# Reshaping a nanobody against ethanolamine kinase

The starting design is a 112-residue nanobody (VHH) that rests all three of its CDR loops on an ethanolamine kinase from Percomorphaceae fishes. Every structure and binding verdict here comes from computation rather than experiment.

Target, possibly a single domain: MLIDFEYSSYNYRGFDFGNHFCEWMYDYTYNQWPFYKATQKNYPTREQQLHFIRTYLAQQRGHSDMSKDQTQEEEAMIIEANRYALASHFLWGLWSIIQAKISKIEFGYMDYAQCRFDGYLKLKKAFS

Starting nanobody, numbered sequentially: EVQLVESGGGLVQAGGSLRLSCVASGITYGLHAAAWYRQPPGNERDWVATILHRRTDYADSVKGRFTVSRDNAKNTLYLQMNSLEPEDTATYYCWDEFRGIWGQGTLVTVSS

Backbone model:
């Protein structure tokens, strides 16, 4: 599918982290239509993002590393993840339009698509 | 390359339980939109359960008996199947709905 093709050309780590950070804003267990609730202020702060990245790296490497080189790596990962959060908003918005046509699951797919595109525009404006 | 590998299938008596796993390789963190499907012998592939981020949804035929869950740190999707019936006999497939990728399947046989 088109999404698969585009996704294969991205940096998977940056996208995965950016996407995860976006997920902090959404409660998909909300029991009233559109069956999600968005809270924009729940997007993780820089400190929360750094904590997540450090925990991930420590788990992957089996130890903590507080060297200058790892600190620079962490900074680059934060920048990359936040840039890929734009891609997360856009791709999930498109995905949601497709699901509105084909999914049998009761969920406000068009509402969610608009919500993700609004998130894209807000975040893009913050980068300018 | 992203690949999905299912495991945990086997032969079980009616009323029994199985836990299926689907491990994704080639991703760093998170299977956010994923599903289980099943294909009974000689039939089409049927939807079983979906996890969309933290929301779960189930086919009517499995509600109350099956539970989908995931561990994003391990990039693993699970299907806990309880109170199994012979009609649950099928090859079970993991589906990454966002990336459009199928696993290879794991066979579950429920004997009466």
């Amino acid at each position: 599918m088109l999404i698969d093709f585009e996704y294969s050309s991205y940096n998977y780590r940056g996208f995965d982290f950016g996407n995860h950070f976006c997920e902090w804003m959404y409660d998909y267990t909300y029991n009233q239509w559109p069956f999600y609730k968005a809270t924009q202020k729940n997007y993780p702060t820089r400190e929360q993002q750094l904590h997540f990245i450090r925990t991930y790296l420590a788990q992957q490497r089996g130890h903590s590393d507080m060297s200058k080189d790892q600190t620079q790596e962490e900074e680059a990962m934060i920048i990359e993840a936040n840039r890929y959060a734009l891609a997360s908003h856009f791709l999930w918005g498109l995905w949601s339009i497709i699901q509105a046509k084909i999914s049998k699951i009761e969920f406000g797919y068009m509402d969610y698509a608009q919500c993700r595109f609004d998130g894209y525009l807000k975040l893009k404006k913050a980068f300018s | 390359e992203v690949q999905l590998v299912e495991s945990g299938g086997g032969l079980v008596q009616a009323g029994g339980s199985l836990r299926l796993s689907c491990v994704a390789s080639g991703i760093t963190y998170g299977l956010h939109a994923a599903a289980w499907y099943r294909q009974p012998p000689g039939n089409e592939r049927d939807w079983v359960a979906t996890i969309l981020h933290r929301r779960t949804d189930y086919a009517d035929s499995v509600k109350g008996r099956f539970t989908v869950s995931r561990d994003n740190a391990k990039n693993t999707l699970y299907l806990q199947m309880n109170s199994l019936e012979p009609e649950d006999t099928a090859t079970y497939y993991c589906w990454d709905e966002f990336r459009g990728i199928w696993g290879q399947g794991t066979l579950v046989t429920v004997s009466s």

In CDR1, the binder's Thr28 and Tyr29 make backbone hydrogen bonds to target Asp16, while its His32 hydrogen-bonds to target Asn19. In CDR2, Leu52 lies against target Trp95 and Phe107, and His53, Arg55 and Asp57 reach toward the target's loops. In CDR3, Phe98 nestles among target Phe15, Leu91, Trp92 and Trp95, and Arg99 forms a salt bridge with target Asp16.

Each step swaps binder residues in the reference, the best design so far. Swaps carry forward only when a variant becomes the reference.

## Step 1: p.Leu52Phe + p.Arg55Ile

What comes of making CDR2 more hydrophobic? Predicted binding is essentially unchanged. Phe52 adds target Tyr28 and Trp92 to leucine's contacts, but Ile55 cannot make arginine's hydrogen bond to the target's Glu106 backbone. These effects may cancel.

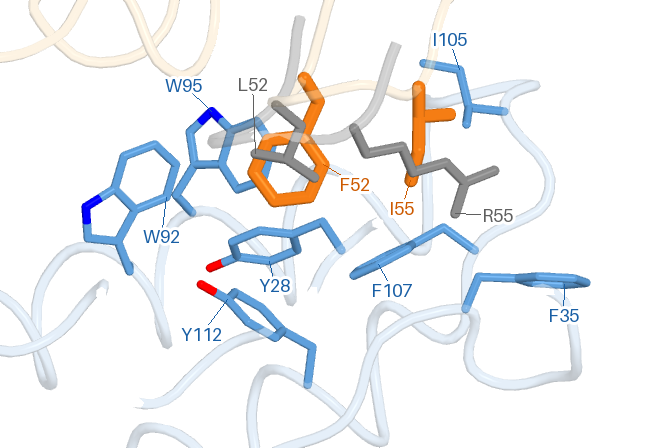
p.Leu52Phe + p.Arg55Ile near target Tyr28, Trp92, Trp95 and Phe107, with old side chains gray, new ones orange and target residues blue. The close-ups each come from a single predicted structure, whose polar contacts are dashed; some don't hold up in repeat predictions, and the text doesn't count them.

## Step 2: p.Thr28Ser + p.Phe98His

How do two more polar side chains fare? They bring a large predicted loss, with no reliable placement on the target. Serine lacks the methyl group of Thr28, which lay against target Phe17 and Tyr56, and histidine probably suits Phe98's greasy surroundings poorly. Either could be responsible.

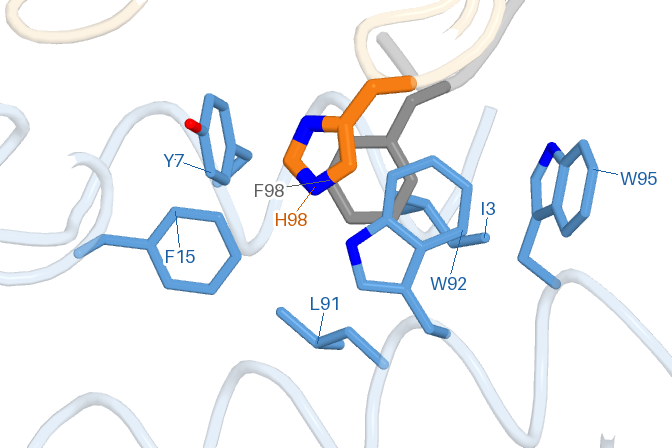
p.Phe98His, overlaid on the earlier pose, near target Phe15, Leu91, Trp92 and Trp95.

## Step 3: p.Thr28Pro + p.Tyr29Phe

What happens with proline and phenylalanine in CDR1? The variant is a far poorer predicted binder, and its position is uncertain. Both original backbones bonded to target Asp16. Proline has no amide hydrogen to donate, a plausible cause, though Tyr29's hydroxyl disappears too.

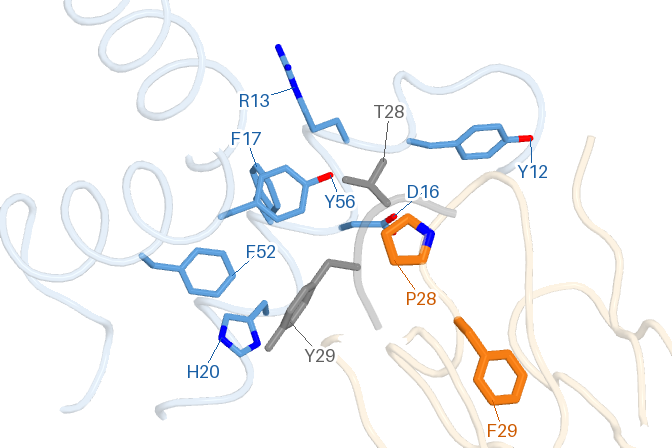
p.Thr28Pro + p.Tyr29Phe, overlaid on the earlier pose, near target Asp16, Phe17 and His20.

## Step 4: p.Gly30Leu

What does a side chain at position 30 do? Here it causes a large predicted loss and leaves no trustworthy pose. Gly30 had no lasting target contact, so contacts offer no explanation. Leucine may restrict this version of the loop.

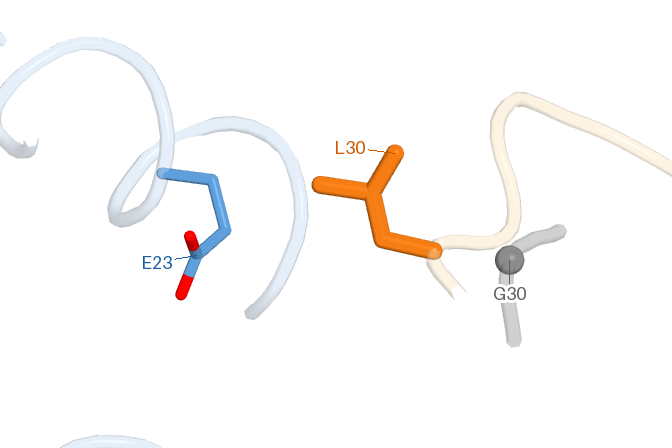
p.Gly30Leu near target Glu23.

## Step 5: p.Tyr29Arg

How does a positive charge fare near target Asp16? The result is a much poorer predicted binder that cannot be placed with confidence. Tyrosine lay against the target's His20 and Phe52, and a flexible, charged chain probably cannot reproduce that ring's fit.

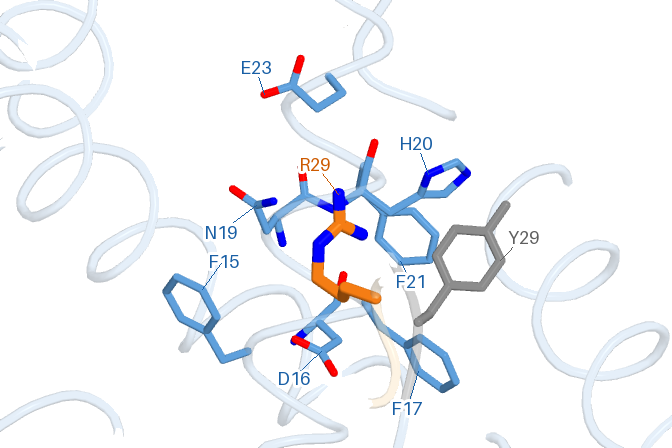
p.Tyr29Arg, overlaid on the earlier pose, near target Asp16, Phe17 and His20.

## Step 6: p.His32Pro + p.Leu52Phe

What follows from pairing proline in CDR1 with phenylalanine in CDR2? This is a predicted gain and becomes the reference. Pro32 gives up the hydrogen bond to target Asn19 but still meets Trp92. Phe52 extends leucine's contacts to target Tyr28, Trp92 and Tyr112. A stiffer loop and broader aromatic packing may both help, but neither is isolated.

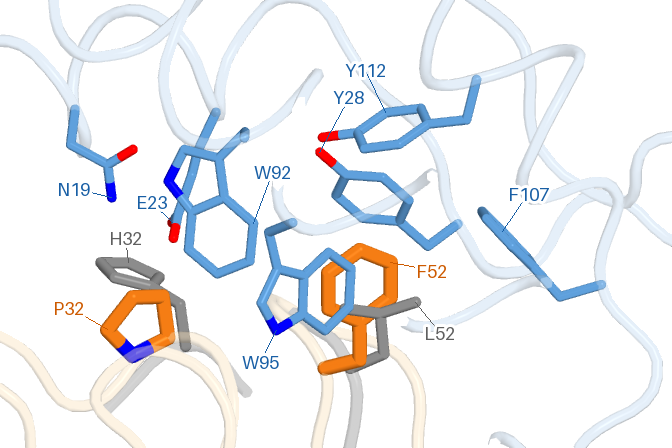
p.His32Pro + p.Leu52Phe near target Asn19, Tyr28, Trp92, Trp95 and Tyr112.

## Step 7: p.His53Val

What does valine do in place of His53? It produces a large predicted loss, with no dependable pose. Histidine hydrogen-bonded to target Glu23 and Tyr28 and leaned on Tyr28 and Trp92. Valine offers neither polar atoms nor a ring, which probably explains the drop.

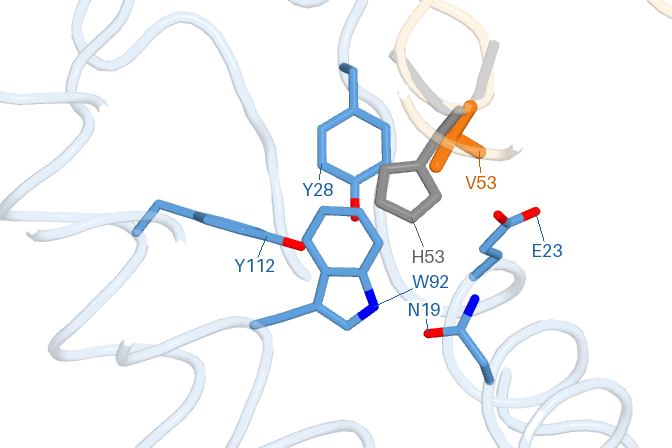
p.His53Val, overlaid on the earlier pose, near target Glu23, Tyr28 and Trp92.

## Step 8: p.Phe52Thr

How does a small polar residue serve at position 52? It makes a far poorer predicted binder, which adopts a different pose. Phenylalanine touched target Tyr28, Trp92, Trp95, Phe107 and Tyr112, whereas threonine holds no lasting contact. This patch appears to need hydrophobic bulk.

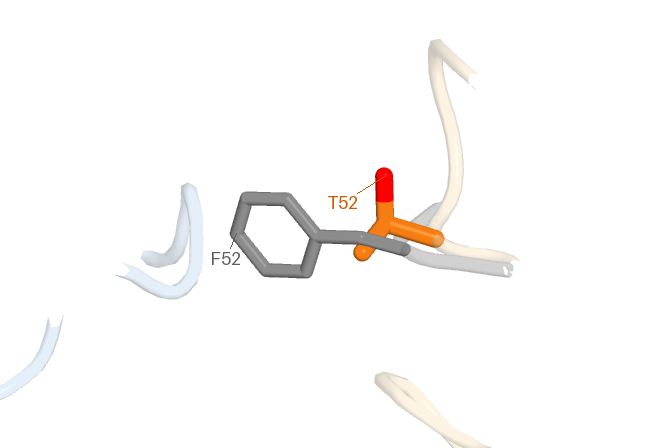
p.Phe52Thr, with the old binder overlaid on the new pose and no target residue close enough to draw.

## Step 9: p.Tyr29Trp + p.Phe52Tyr

What about enlarging two aromatic residues? The predicted loss is large, and the placement unreliable. Tryptophan may crowd Tyr29's site by target Phe17, His20 and Tyr56, while Tyr52 brings a hydroxyl to a largely nonpolar patch. Their effects cannot be separated.

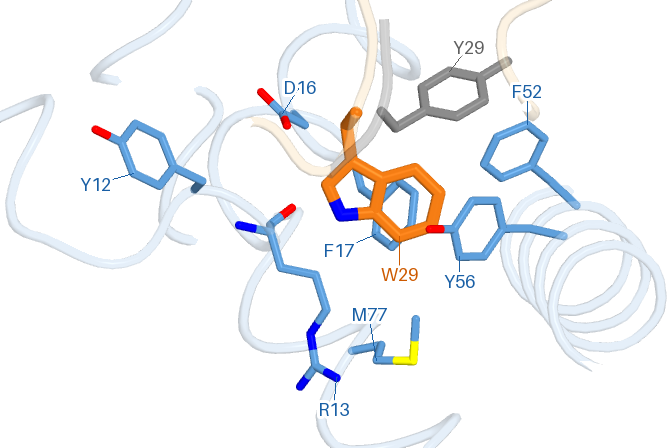
p.Tyr29Trp, overlaid on the earlier pose, near target Asp16, Phe17 and Tyr56.

## Step 10: p.Tyr29His + p.Phe52Met

How do histidine and methionine fare at those positions? This is a much poorer predicted binder, without a credible pose. Histidine offers the target's Phe17 and Tyr56 less surface, and methionine offers its Trp92 and Trp95 no flat face. Either might weaken packing.

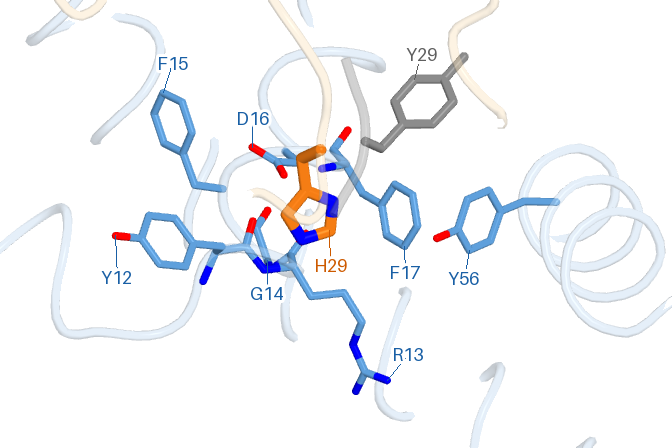
p.Tyr29His, overlaid on the earlier pose, near target Asp16, Phe17 and Tyr56.

## Step 11: p.Asp57Lys

What does reversing the charge at position 57 do? It gives a large predicted gain and a new reference. Aspartate touched target Ile105, whereas lysine lies along target Lys104. These like charges cannot form a salt bridge, though their hydrocarbon stems can pack together.

The benefit may come from wider resettling. The binder's Thr28 gains a hydrogen bond to target Asp16 and its Ala33 reaches target Trp95, although its Tyr29 leaves target Phe17 and Tyr56.

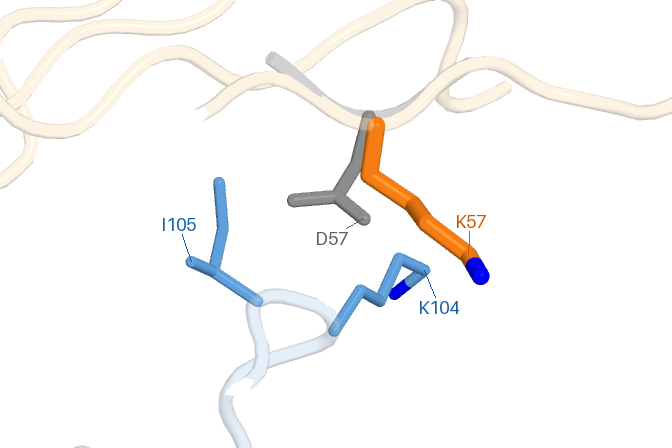
p.Asp57Lys near target Lys104 and Ile105, with the old binder overlaid on the new pose.

## Step 12: p.Gly30Leu

What does leucine at position 30 do in this reference? Predicted binding holds about level. Neither residue keeps a target contact. Since the same swap was costly in step 4, its effect seems to depend on the surrounding loop or pose.

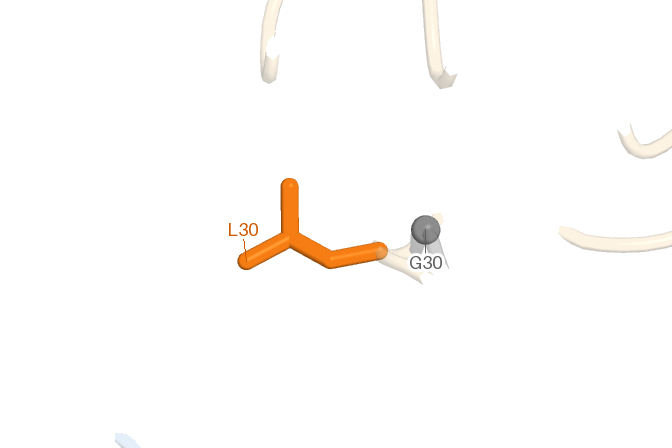
p.Gly30Leu, with no target residue close enough to draw.

## Step 13: p.Gly26Ser + p.Phe98Val

What comes of adding a hydroxyl to CDR1 and shrinking Phe98? Together they cause a large predicted loss. Ser26 hydrogen-bonds to target Asp16, but the binder's Thr28 loses its own bonds there. Val98 still touches target Leu91, Trp92 and Trp95 but misses Phe15. Either change could matter.

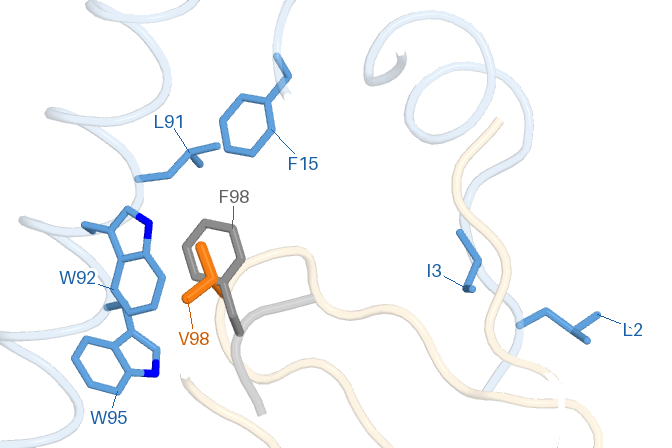
p.Phe98Val near target Phe15, Leu91, Trp92 and Trp95.

## Step 14: p.Phe52Tyr + p.Arg55Ile

How do tyrosine and isoleucine fare in CDR2? The variant is a far poorer predicted binder, with an uncertain pose. In the reference, Phe52 meets target Trp95, Phe107 and Tyr109, where a hydroxyl may fit badly. Ile55 also cannot bond to the target's Glu106 backbone, though it was tolerated in step 1's combination.

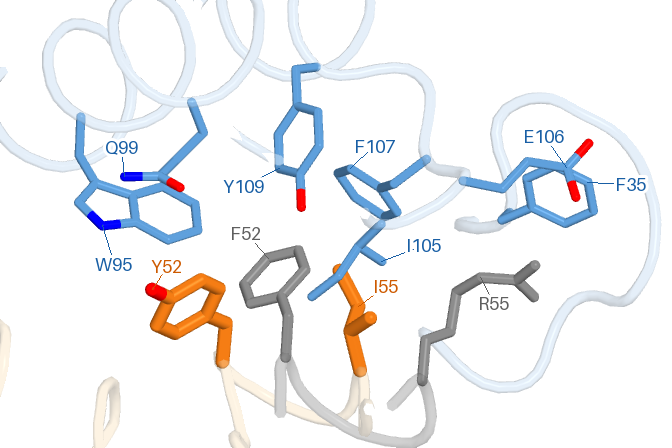
p.Phe52Tyr + p.Arg55Ile near target Trp95, Glu106, Phe107 and Tyr109.

## Step 15: p.Phe52Leu + p.Arg54Gly

What follows from restoring Leu52 and removing Arg54's side chain? The outcome is a predicted loss. Leucine keeps phenylalanine's partners, target Trp95, Phe107 and Tyr109, perhaps with less overlap. Gly54 drops the contact with target Thr29, and the binder's Glu97 no longer packs against target Trp95. The cause remains open.

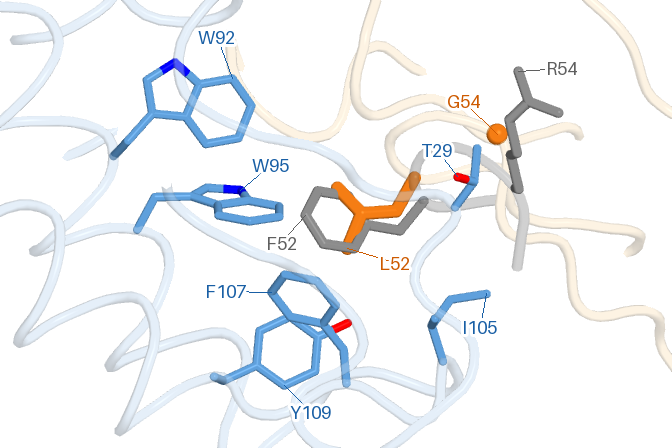
p.Phe52Leu + p.Arg54Gly near target Thr29, Trp95, Phe107 and Tyr109.

## Step 16: p.Arg55Glu + p.Gly100Val

What about an acid in CDR2 and valine in CDR3? They bring a large predicted loss and no settled pose. Glutamate cannot donate arginine's hydrogen bond to the target's Glu106 backbone and may be repelled by that acidic residue. Gly100 had no lasting contact, but valine could strain its loop.

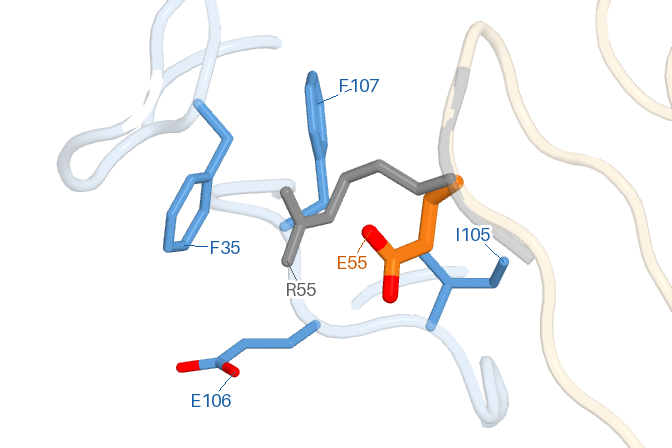
p.Arg55Glu, overlaid on the earlier pose, near target Phe35, Ile105 and Glu106.

## Step 17: p.Thr28Val + p.Arg55Ser

How do valine at 28 and serine at 55 compare with the originals? They make a much poorer predicted binder. Val28 keeps the backbone bond to target Asp16 and reaches Phe17 and Tyr56, but loses threonine's side-chain bond. Ser55 only grazes target Ile105 and Glu106, giving up arginine's hydrogen bond and its contact with target Phe35. Added packing apparently fails to compensate.

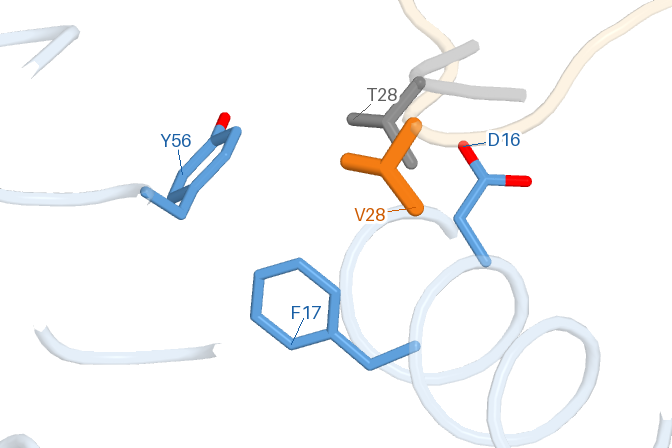
p.Thr28Val near target Asp16, Phe17 and Tyr56.

## Step 18: p.Ile51Thr + p.Arg54Gly

What does trimming two CDR2 side chains do? It yields a predicted gain and becomes the reference. Thr51, like isoleucine, just brushes target Ile105, and Gly54 loses the contact with target Thr29. Contacts do not explain the gain; the loop may simply turn more easily. Because Gly54 also appeared in step 15, suspicion for that loss shifts toward Leu52.

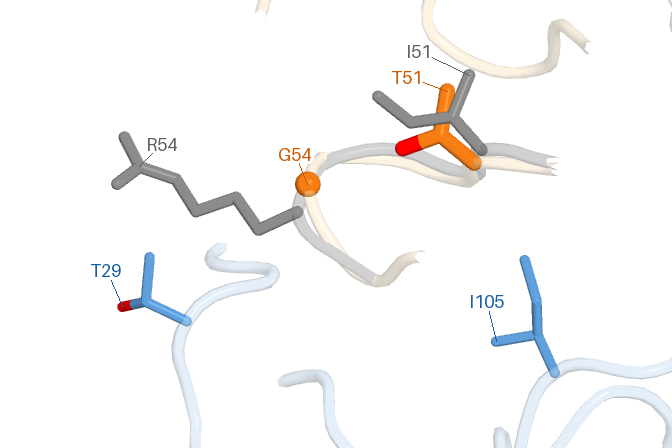
p.Ile51Thr + p.Arg54Gly near target Thr29 and Ile105.

## Step 19: p.His53Val + p.Glu97Val

How do valines fare at positions 53 and 97? The predicted loss is large, and no pose is convincing. His53 rested against target Tyr28, while Glu97 lay along target Trp95 and hydrogen-bonded to it through the backbone. Val53 alone was costly in step 7, so Val97's share is unknown.

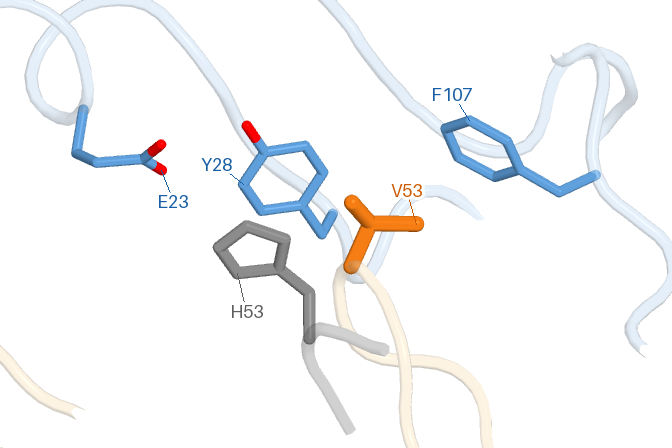
p.His53Val near target Glu23, Tyr28 and Phe107.

## The resulting design

The best design is the step 18 reference, carrying p.His32Pro + p.Ile51Thr + p.Leu52Phe + p.Arg54Gly + p.Asp57Lys. It is a far better predicted binder than the start, with a confidently modelled interface.

Final sequence: EVQLVESGGGLVQAGGSLRLSCVASGITYGLPAAAWYRQPPGNERDWVATTFHGRTKYADSVKGRFTVSRDNAKNTLYLQMNSLEPEDTATYYCWDEFRGIWGQGTLVTVSS

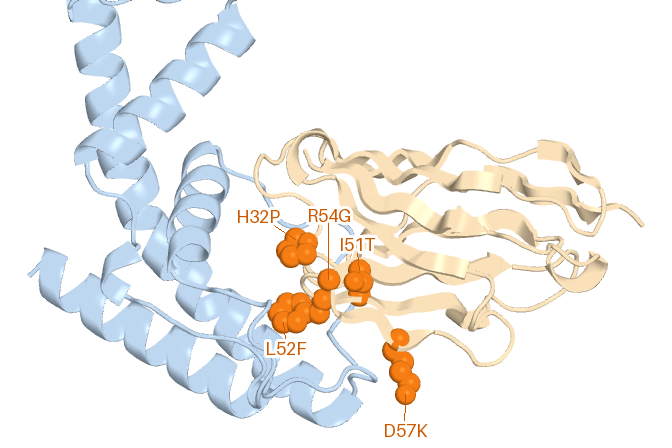
The whole final complex, with the target pale blue, the binder pale orange and side chains that differ from the start as orange spheres.

## What this target wants from a binder

The predictions favor hydrophobic cover for the target's aromatic surface. The binder's Phe98 meets target Phe15, Leu91, Trp92 and Trp95, its Phe52 meets target Trp95, Phe107 and Tyr109, and its Pro32 and Ala33 lie against target Trp92.

Around that core, they favor Thr28 hydrogen-bonding to target Asp16, with Tyr29 alongside, and the His53 ring against target Tyr28. They also favor long, basic side chains in CDR2: Arg55 bonding to the target's Glu106 backbone, and Lys57 beside target Lys104, the only swap to give a predicted gain alone. Thr51 and Gly54 help as a pair without adding contacts.

The predictions argue most directly against threonine at binder position 52, valine at 53, arginine at 29 and aspartate at 57. Replacing Thr28 or Phe98, or putting glutamate or serine at 55, also looks risky, though those swaps were only tried alongside others.